Q: The target is a helix-turn-helix domain-containing protein from Enterobacteriaceae, and the binder is a 67-residue minibinder.

Target: MKKETNAFIMVDKRVAQFPKTLKPIDRLVYFTMLDGADYYESKFGRYAPSIDYLMVMSGATRNTVIDSLKRLESHRLIEKTNVKGQQSIFKVFTLDERPEVLSEPTLDERRRVKLSSQPESDTNPTRIWLPTQPEFGYM

Starting design: QSPSEYFLDFFIAMYESVLDSPDDDDDDDVRAVVQFLIRQFEKIAGEFSPEQIAFIRRLLEELRRRQ

Structure prediction before any mutation:
């Protein structure tokens, strides 16, 4: 059902604000689940991915997925409901529903603190924090 | 915000998270993240200029070299 670009609607730069106890792979698994939950809840009323499905979609190993789900649950980004004789059902929360997970500064704030501790007056913060500008100008 | 700008924001956030996590991930976890970013980039590659493509590829190579 998803349009080719819909996966990026579920991604969010606020992932930079996750605590360090959520590893890069956990952020990947979370967005995989958020995207899947949006699709399957709308189509079937519930979201019950297998571990194998999450391995395929994330590219992570089985143990990595299992450990990632535990960390995501401990941070309240997902909730698991066991169903006897069936795959577990997961509720995946948005970052608007779980704003407490955004405990770290934004990417812009971290870059501004590093750069503007020397220069006081930043005037073009969007251009300064884009490391691509020198390579972009290579053309 | 355009799809290319959305991806760049997300990509930079993920790139920085890998840089901030030097010892937590084994090589397979980082490889999974890099492969995922490549797959998402390929889905919308037509939205990027050649210069943006070169930038993204260079940063992906830097992530691989940290292995």
């Amino acid at each position: 059902m998803k349009k080719e670009t819909n996966a990026f609607i579920m991604v969010d730069k606020r992932v930079a604000q996750f605590p360090k106890t959520l590893k890069p792979i956990d952020r990947l698994v979370y967005f995989t689940m958020l995207d899947g939950a949006d699709y399957y809840e709308s189509k079937f009323g519930r979201y019950a991915p297998s571990i194998d499905y999450l391995m395929v979609m994330s590219g992570a190993t089985r143990n990595t997925v299992i450990d990632s789900l535990k960390r995501l649950e401990s941070h309240r980004l997902i909730e698991k409901t066991n169903v006897k004789g069936q795959q577990s059902i997961f509720k995946v929360f948005t970052l608007d529903e779980r704003p407490e997970v955004l405990s770290e500064p934004t990417l812009d704030e971290r870059r501004r603190v590093k750069l503007s501790s020397q220069p006081e007056s930043d005037t073009n913060p969007t251009r300064i924090w884009l490391p691509t500008q020198p390579e972009f100008g290579y053309m | 915000q355009s799809p290319s700008e959305y991806f760049l924001d997300f990509f930079i956030a993920m790139y920085e998270s890998v840089l901030d996590s030097p010892d937590d991930d084994d090589d397979d976890d980082v490889r999974a993240v890099v492969q995922f970013l490549i797959r998402q980039f390929e889905k919308i590659a037509g939205e990027f200029s050649p210069e943006q493509i070169a930038f993204i590829r260079r940063l992906l190579e830097e992530l691989r070299r940290r292995q």

How does the starting design sit?

A: All structures and outcomes here come from computation, not from experimental measurement. The binder uses the first two of its three helices. On helix 1, its Phe10 rests against target Val11, Val15 and Phe31, and its Glu16 forms a salt bridge with target Arg111. On helix 2, its Val33 meets target Pro24 and Ile25, and its Phe36 meets target Leu28. Each design is compared with the parent sequence, meaning the best binder so far.

Q: What do the binder swaps Phe10Val, Asp25Tyr and Ile44Tyr do together?

A: Predicted binding is greatly reduced, so the parent sequence stays. No reliable pose emerges. Valine may be too small to replace the ring against target Val11, Val15 and Phe31, but the design also alters a binder loop and Ile44, which lies against target Phe8, so no swap can be singled out.

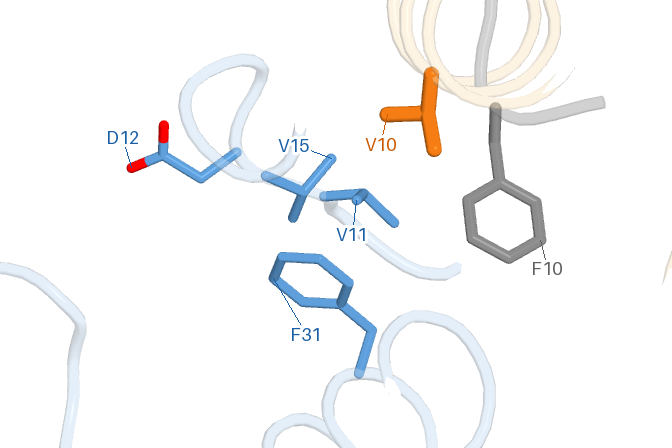
Phe10Val, with the old side chain in gray, the new one in orange, and target Val11, Val15 and Phe31 in blue. Dashes in these pictures mark polar contacts in a single prediction; the discussion ignores those that don't recur across predictions.

Q: What about Arg39Lys on helix 2?

A: Predicted binding is essentially unchanged, and the swap is not kept. Lysine loses arginine's hydrogen bond to the backbone of target Met57. The binder shifts, and its Asp25 gains a salt bridge with target Lys23, which may compensate.

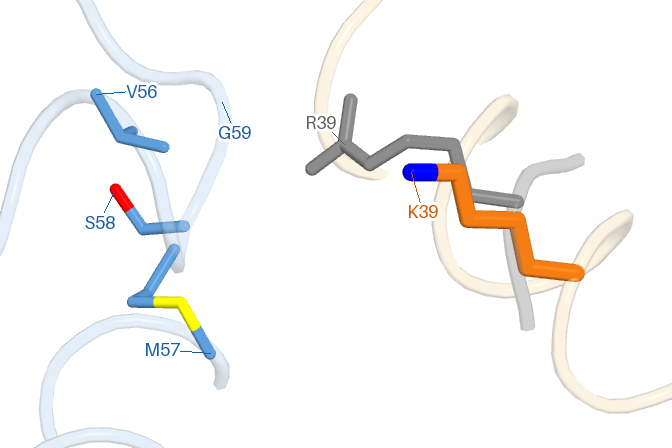
Arg39Lys, shown with target Val56, Met57, Ser58 and Gly59.

Q: How does a design with Asp9Glu, Gln40Asn and Phe55Gln fare?

A: It ranks lower and is dropped. In a shifted pose, binder Glu9 forms a salt bridge with target Lys13, while binder Gln55 hydrogen-bonds to the backbone of target Arg127 and touches target Ile128. Binder position 40 grazes target Ile9 instead of Phe8. These contacts do not explain the decline.

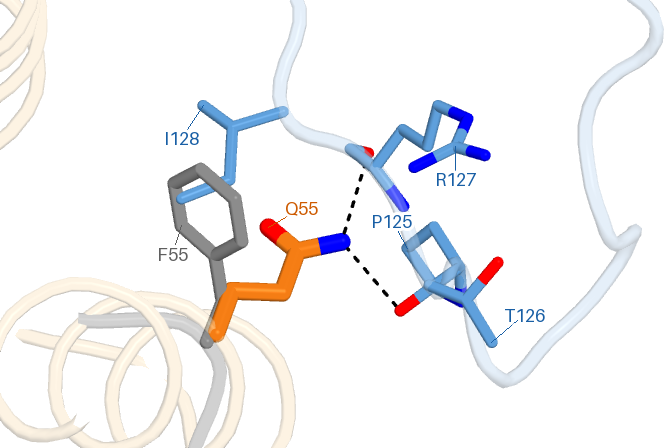
Phe55Gln with target Arg127 and Ile128, the old binder overlaid on the new pose.

Q: And Phe10Met, Glu16Lys and Asp20Ala, all on helix 1?

A: Computed binding goes down sharply, and none is retained. There is no dependable pose to inspect. Methionine removes the ring beside target Phe31, and lysine puts a positive charge where glutamate pairs with target Arg111. Either could hurt, as could losing binder Asp20, though it only brushes target Arg110.

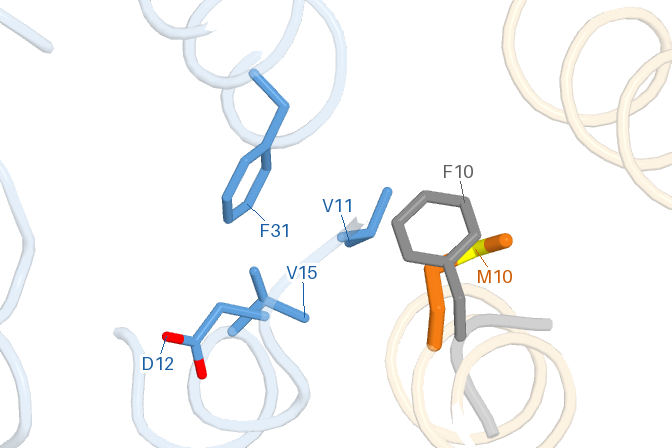
Phe10Met, shown with target Val11, Val15 and Phe31.

Q: What happens with Phe55Ile and Arg58Pro on helix 3?

A: The design ranks about level, leaving the parent sequence in place. Both old residues only skim target Glu135, and neither replacement holds a contact in the shifted pose. Proline usually disrupts helices, so its tolerance suggests that this stretch contributes little here.

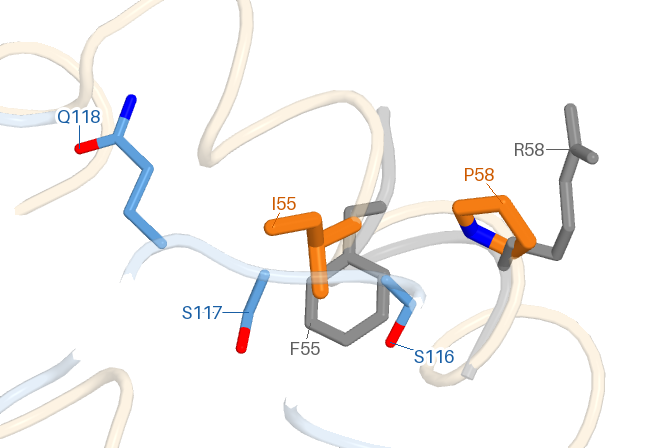
Phe55Ile and Arg58Pro with target Ser116, Ser117 and Gln118, the old binder overlaid on the new pose.

Q: What does Val33Trp do by itself?

A: It is predicted to destabilize the complex severely and is discarded. Valine fits against target Pro24 and Ile25, whereas with tryptophan the binder cannot be placed with confidence. The large double ring probably exceeds the space available.

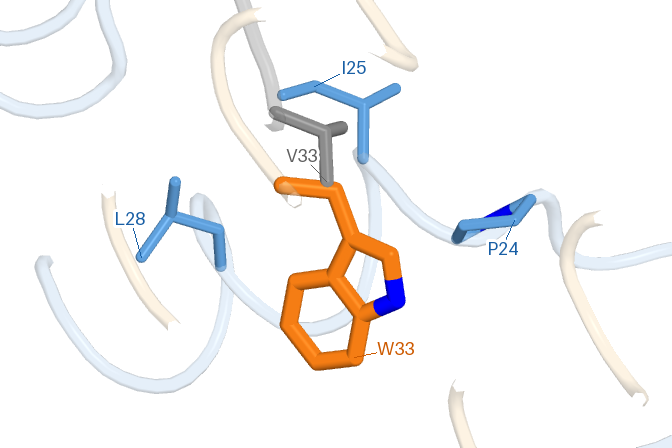
Val33Trp, shown with target Pro24, Ile25 and Leu28.

Q: How about Ala13Tyr with Ile44Thr?

A: The pair ranks far lower and is not kept. The pose is uncertain. In the parent sequence, Ala13 sits against target Lys13 and Ala16, where tyrosine may be crowded, and threonine would offer target Phe8 less nonpolar surface than isoleucine does. The two effects cannot be separated.

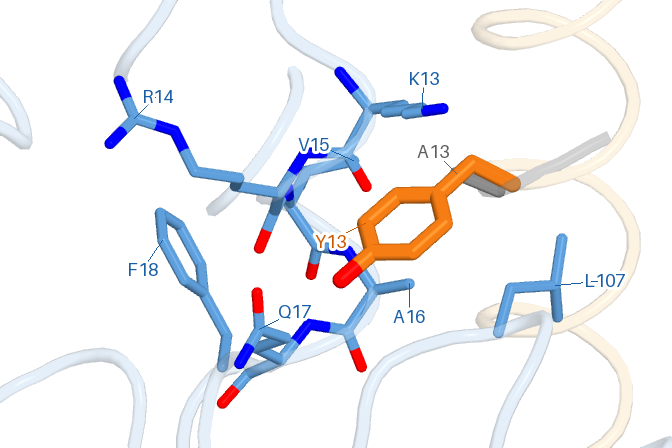
Ala13Tyr with target Lys13, Ala16 and Leu107, the variant overlaid on the earlier design's pose.

Q: What comes of Ile12Glu on helix 1?

A: Predicted binding is improved, and this becomes the parent sequence. Glutamate keeps isoleucine's contact with target Leu107 and adds a salt bridge to target Arg111. Binder Asp9 also pairs with that arginine, and binder Gln40 gains a hydrogen bond to the backbone of target Ile9, though binder Glu16 leaves target Leu107. Glutamate likely suits this spot because its carbon stem can lie against leucine while its charged tip meets arginine.

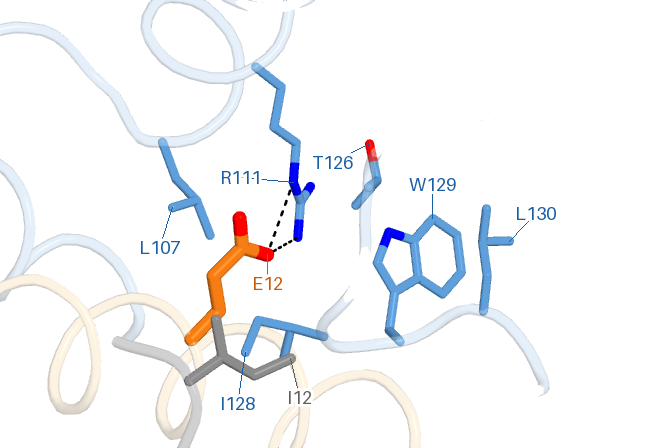
Ile12Glu, shown with target Leu107, Arg111 and Trp129.

Q: What about Asp9Ile, Glu51Gln and Leu59Ile?

A: Computed binding holds roughly steady, so none carries forward. Binder position 9 loses salt bridges to target Lys13 and Arg111 but picks up target Val11, and position 51 leaves target Pro131. As the pose shifts, binder Ile59 and parts of helix 1 reach target Trp129, while binder Phe10 loses target Val15 and Phe31. Gains and losses may cancel.

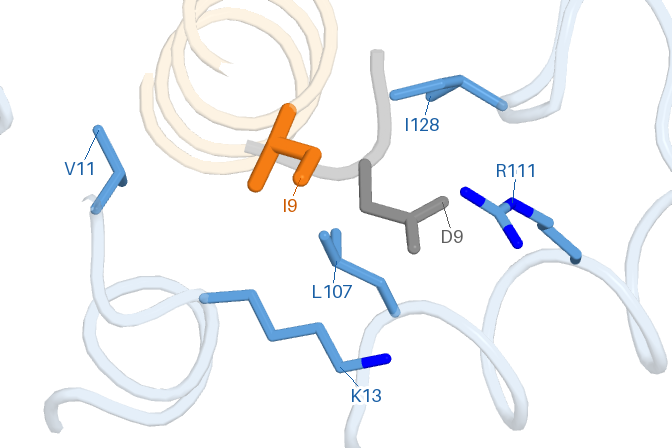
Asp9Ile, shown with target Val11, Lys13 and Arg111.

Q: And Lys43Val on helix 2?

A: Predicted binding is about the same, and lysine stays. Valine still touches target Phe8 but gives up hydrogen bonds to the backbone of target Asn6 and Ala7. New contacts elsewhere with target Trp129 may offset that loss.

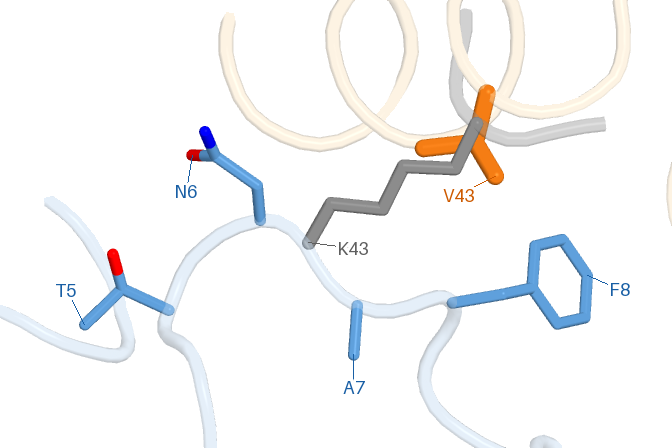
Lys43Val, shown with target Asn6, Ala7 and Phe8.

Q: How does Ala32Arg, on the same helix, compare?

A: Computed binding goes down, so the swap is dropped. Alanine lies against target Gly59, and arginine adds a hydrogen bond to that residue's backbone and a contact with target Ala60. However, binder Gln40 and Lys43 lose hydrogen bonds to the backbone of target Ile9 and Ala7. Accommodating the long side chain may disturb the helix farther along.

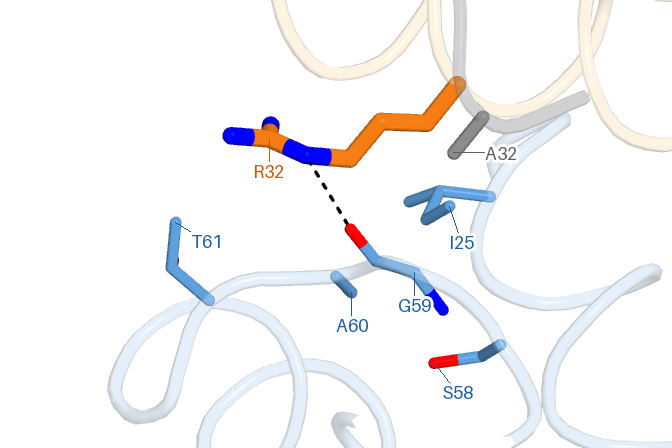
Ala32Arg, shown with target Gly59, Ala60 and Thr61.

Q: And Ala32Leu?

A: It also ranks lower, and alanine remains. Leucine reaches target Ile25 and Ala60 as well as Gly59, but the binder moves. Its Asp29 loses a hydrogen bond to target Thr64, and its Val33 and Phe36 part from target Ile25 and Ile9, respectively. Both replacements suggest that a small residue here lets helix 2 seat better.

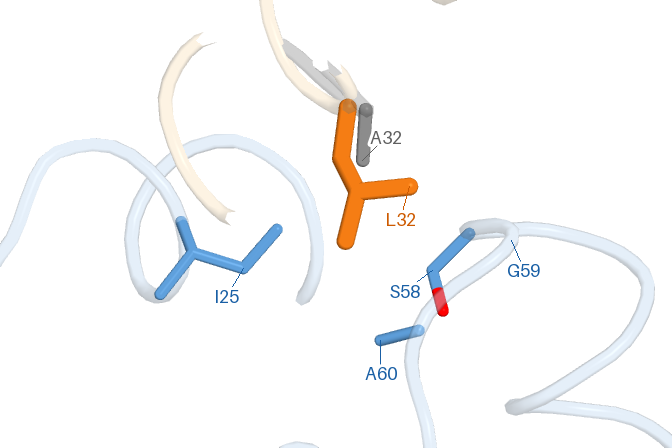
Ala32Leu, shown with target Ile25, Gly59 and Ala60.

Q: What do Tyr6Asn and Val33Ile do together?

A: They are predicted to stabilize the complex, and both enter the parent sequence. On helix 1, asparagine keeps tyrosine's hydrogen bond to the backbone of target Val11 but sheds its packing against target Met10 and Val11. Isoleucine retains target Pro24 and Ile25 and reaches Leu28 too. One extra carbon may fill a nonpolar space too tight for tryptophan, although neither swap is assessed alone.

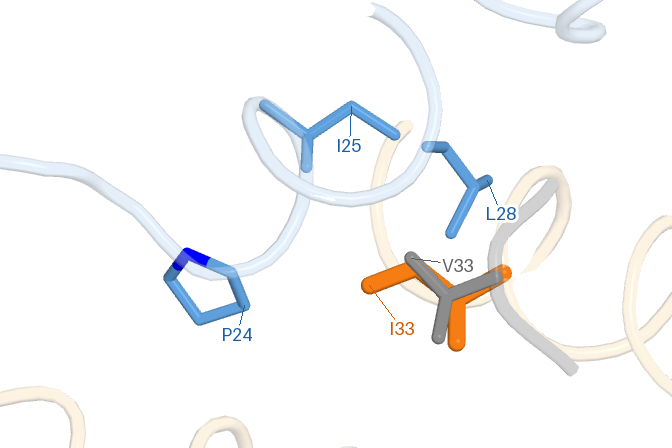
Val33Ile, shown with target Pro24, Ile25 and Leu28.

Q: What is the effect of Glu51Tyr on helix 3?

A: Predicted binding is effectively unchanged, so the parent sequence stands. Glutamate has no lasting target contact, and tyrosine's new contact with target Pro134 apparently adds little.

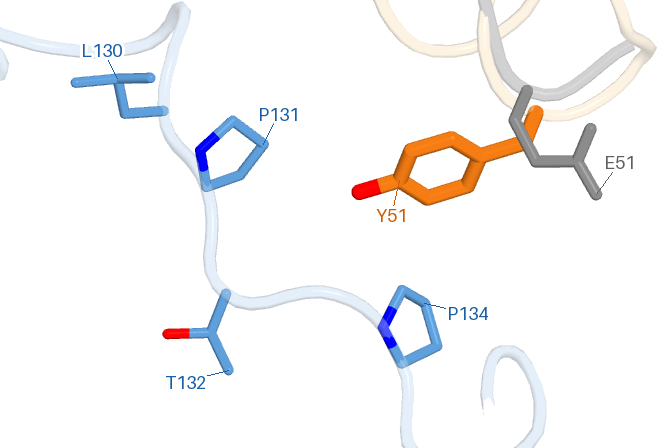
Glu51Tyr, shown with target Pro131, Thr132 and Pro134.

Q: How about Ser4Val, Phe36Leu and Gln52His?

A: Computed binding goes down steeply, and all three are discarded. Binder position 4 stays out of contact, position 36 still meets target Leu28, and the new histidine reaches target Pro131. Leucine may fill the interface less fully than phenylalanine, but the contacts do not account for so large a drop.

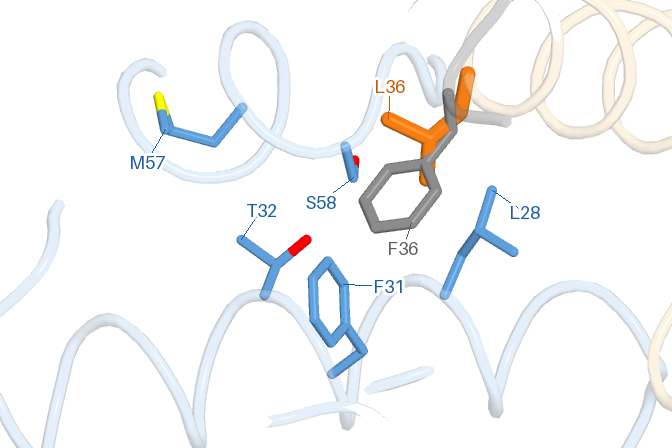
Phe36Leu, shown with target Leu28, Phe31 and Met57.

Q: What does Glu51Asp do?

A: It ranks alongside the parent sequence and is not adopted. The pose shifts, but neither acid holds on to the target, which fits a position of little importance to the interface.

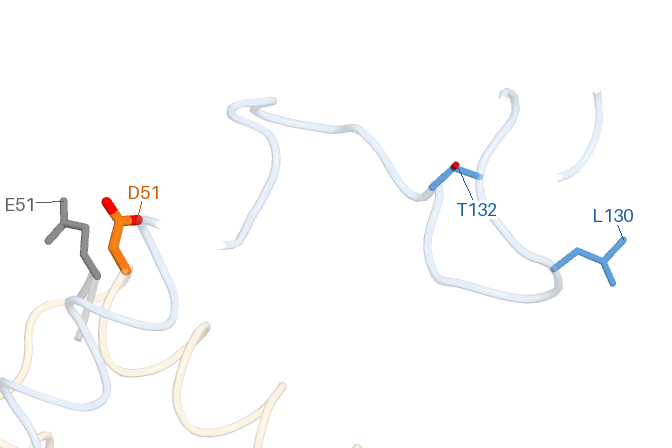
Glu51Asp, shown with target Leu130 and Thr132.

Q: And Pro3Ile, Phe10Tyr and Phe11Ala on helix 1?

A: Computed binding goes up, and all three join the parent sequence. Isoleucine touches target Phe8 as proline does, and binder position 11 has no consistent contact either way. Tyrosine preserves the ring's contacts with target Val11, Val15 and Phe31 and adds target Asp12, which may suit its polar tip. Target Arg127 also gains salt bridges with binder Asp9 and Glu12 and a contact with binder Phe55. The credit belongs to the combination.

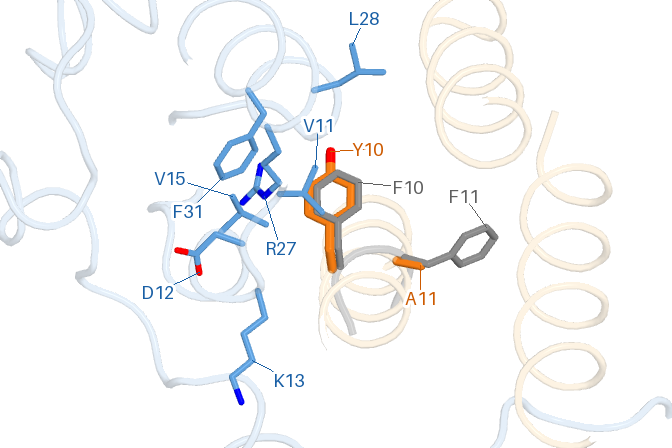
Phe10Tyr and Phe11Ala, shown with target Val11, Asp12, Val15 and Phe31.

Q: What happens with Glu62Phe on helix 3?

A: Predicted binding is strongly reduced, and glutamate stays. It only grazes target Pro131, whereas phenylalanine settles against target Pro134. Meanwhile, binder Tyr10 loses target Asp12 and Phe31, and binder Phe36 loses target Val11. A contact at the edge seems to come at the expense of central packing.

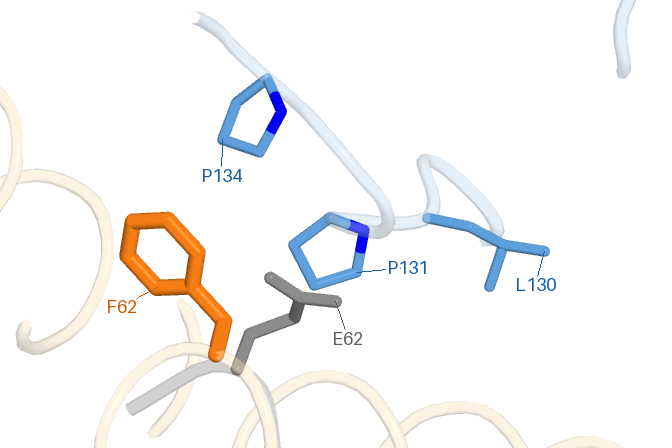
Glu62Phe, shown with target Leu130, Pro131 and Pro134.

Q: Which design is best overall?

A: The one carrying Pro3Ile, Tyr6Asn, Phe10Tyr, Phe11Ala, Ile12Glu and Val33Ile. It ranks far higher than the starting design, and its interface is predicted with confidence.

Final design: QSISENFLDYAEAMYESVLDSPDDDDDDDVRAIVQFLIRQFEKIAGEFSPEQIAFIRRLLEELRRRQ

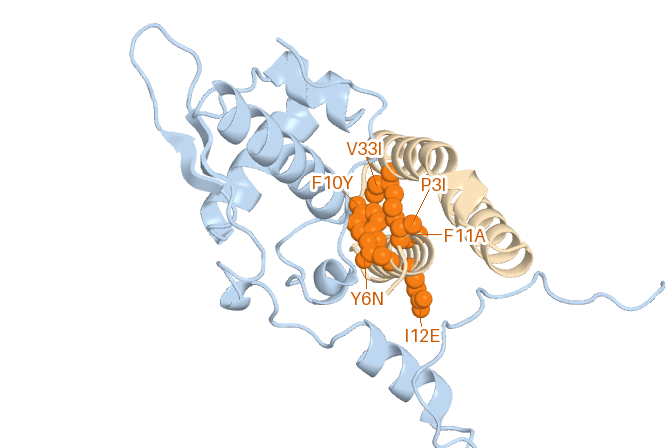
The whole final complex, with the target in pale blue, the binder in pale orange, and side chains that differ from the start as orange spheres.

Q: What does this target want from a binder?

A: The predictions favor a closely fitted nonpolar center on helices 1 and 2. That means an aromatic ring at binder position 10 against target Val11, Val15 and Phe31, and a medium-sized branched side chain at 33 against target Pro24 and Ile25. Binder Phe36 against target Leu28 and binder Ile44 against target Phe8 also look worth keeping, though the evidence for positions 10, 36 and 44 comes from combined swaps.

Around that center, they favor acids on helix 1 facing the target's positive charges. Binder Glu12 is the clearest case, pairing with target Arg111 and Arg127 in the final design. Binder Asn6, Arg39, Gln40 and Lys43 supply hydrogen bonds to the target backbone, though those at 39 and 43 appear dispensable.

The predictions argue against larger residues at binder position 32, tryptophan at 33 and phenylalanine at 62, and less certainly against bulk at 13 or a positive charge at 16. They favor preserving the central fit over adding contacts at its edge.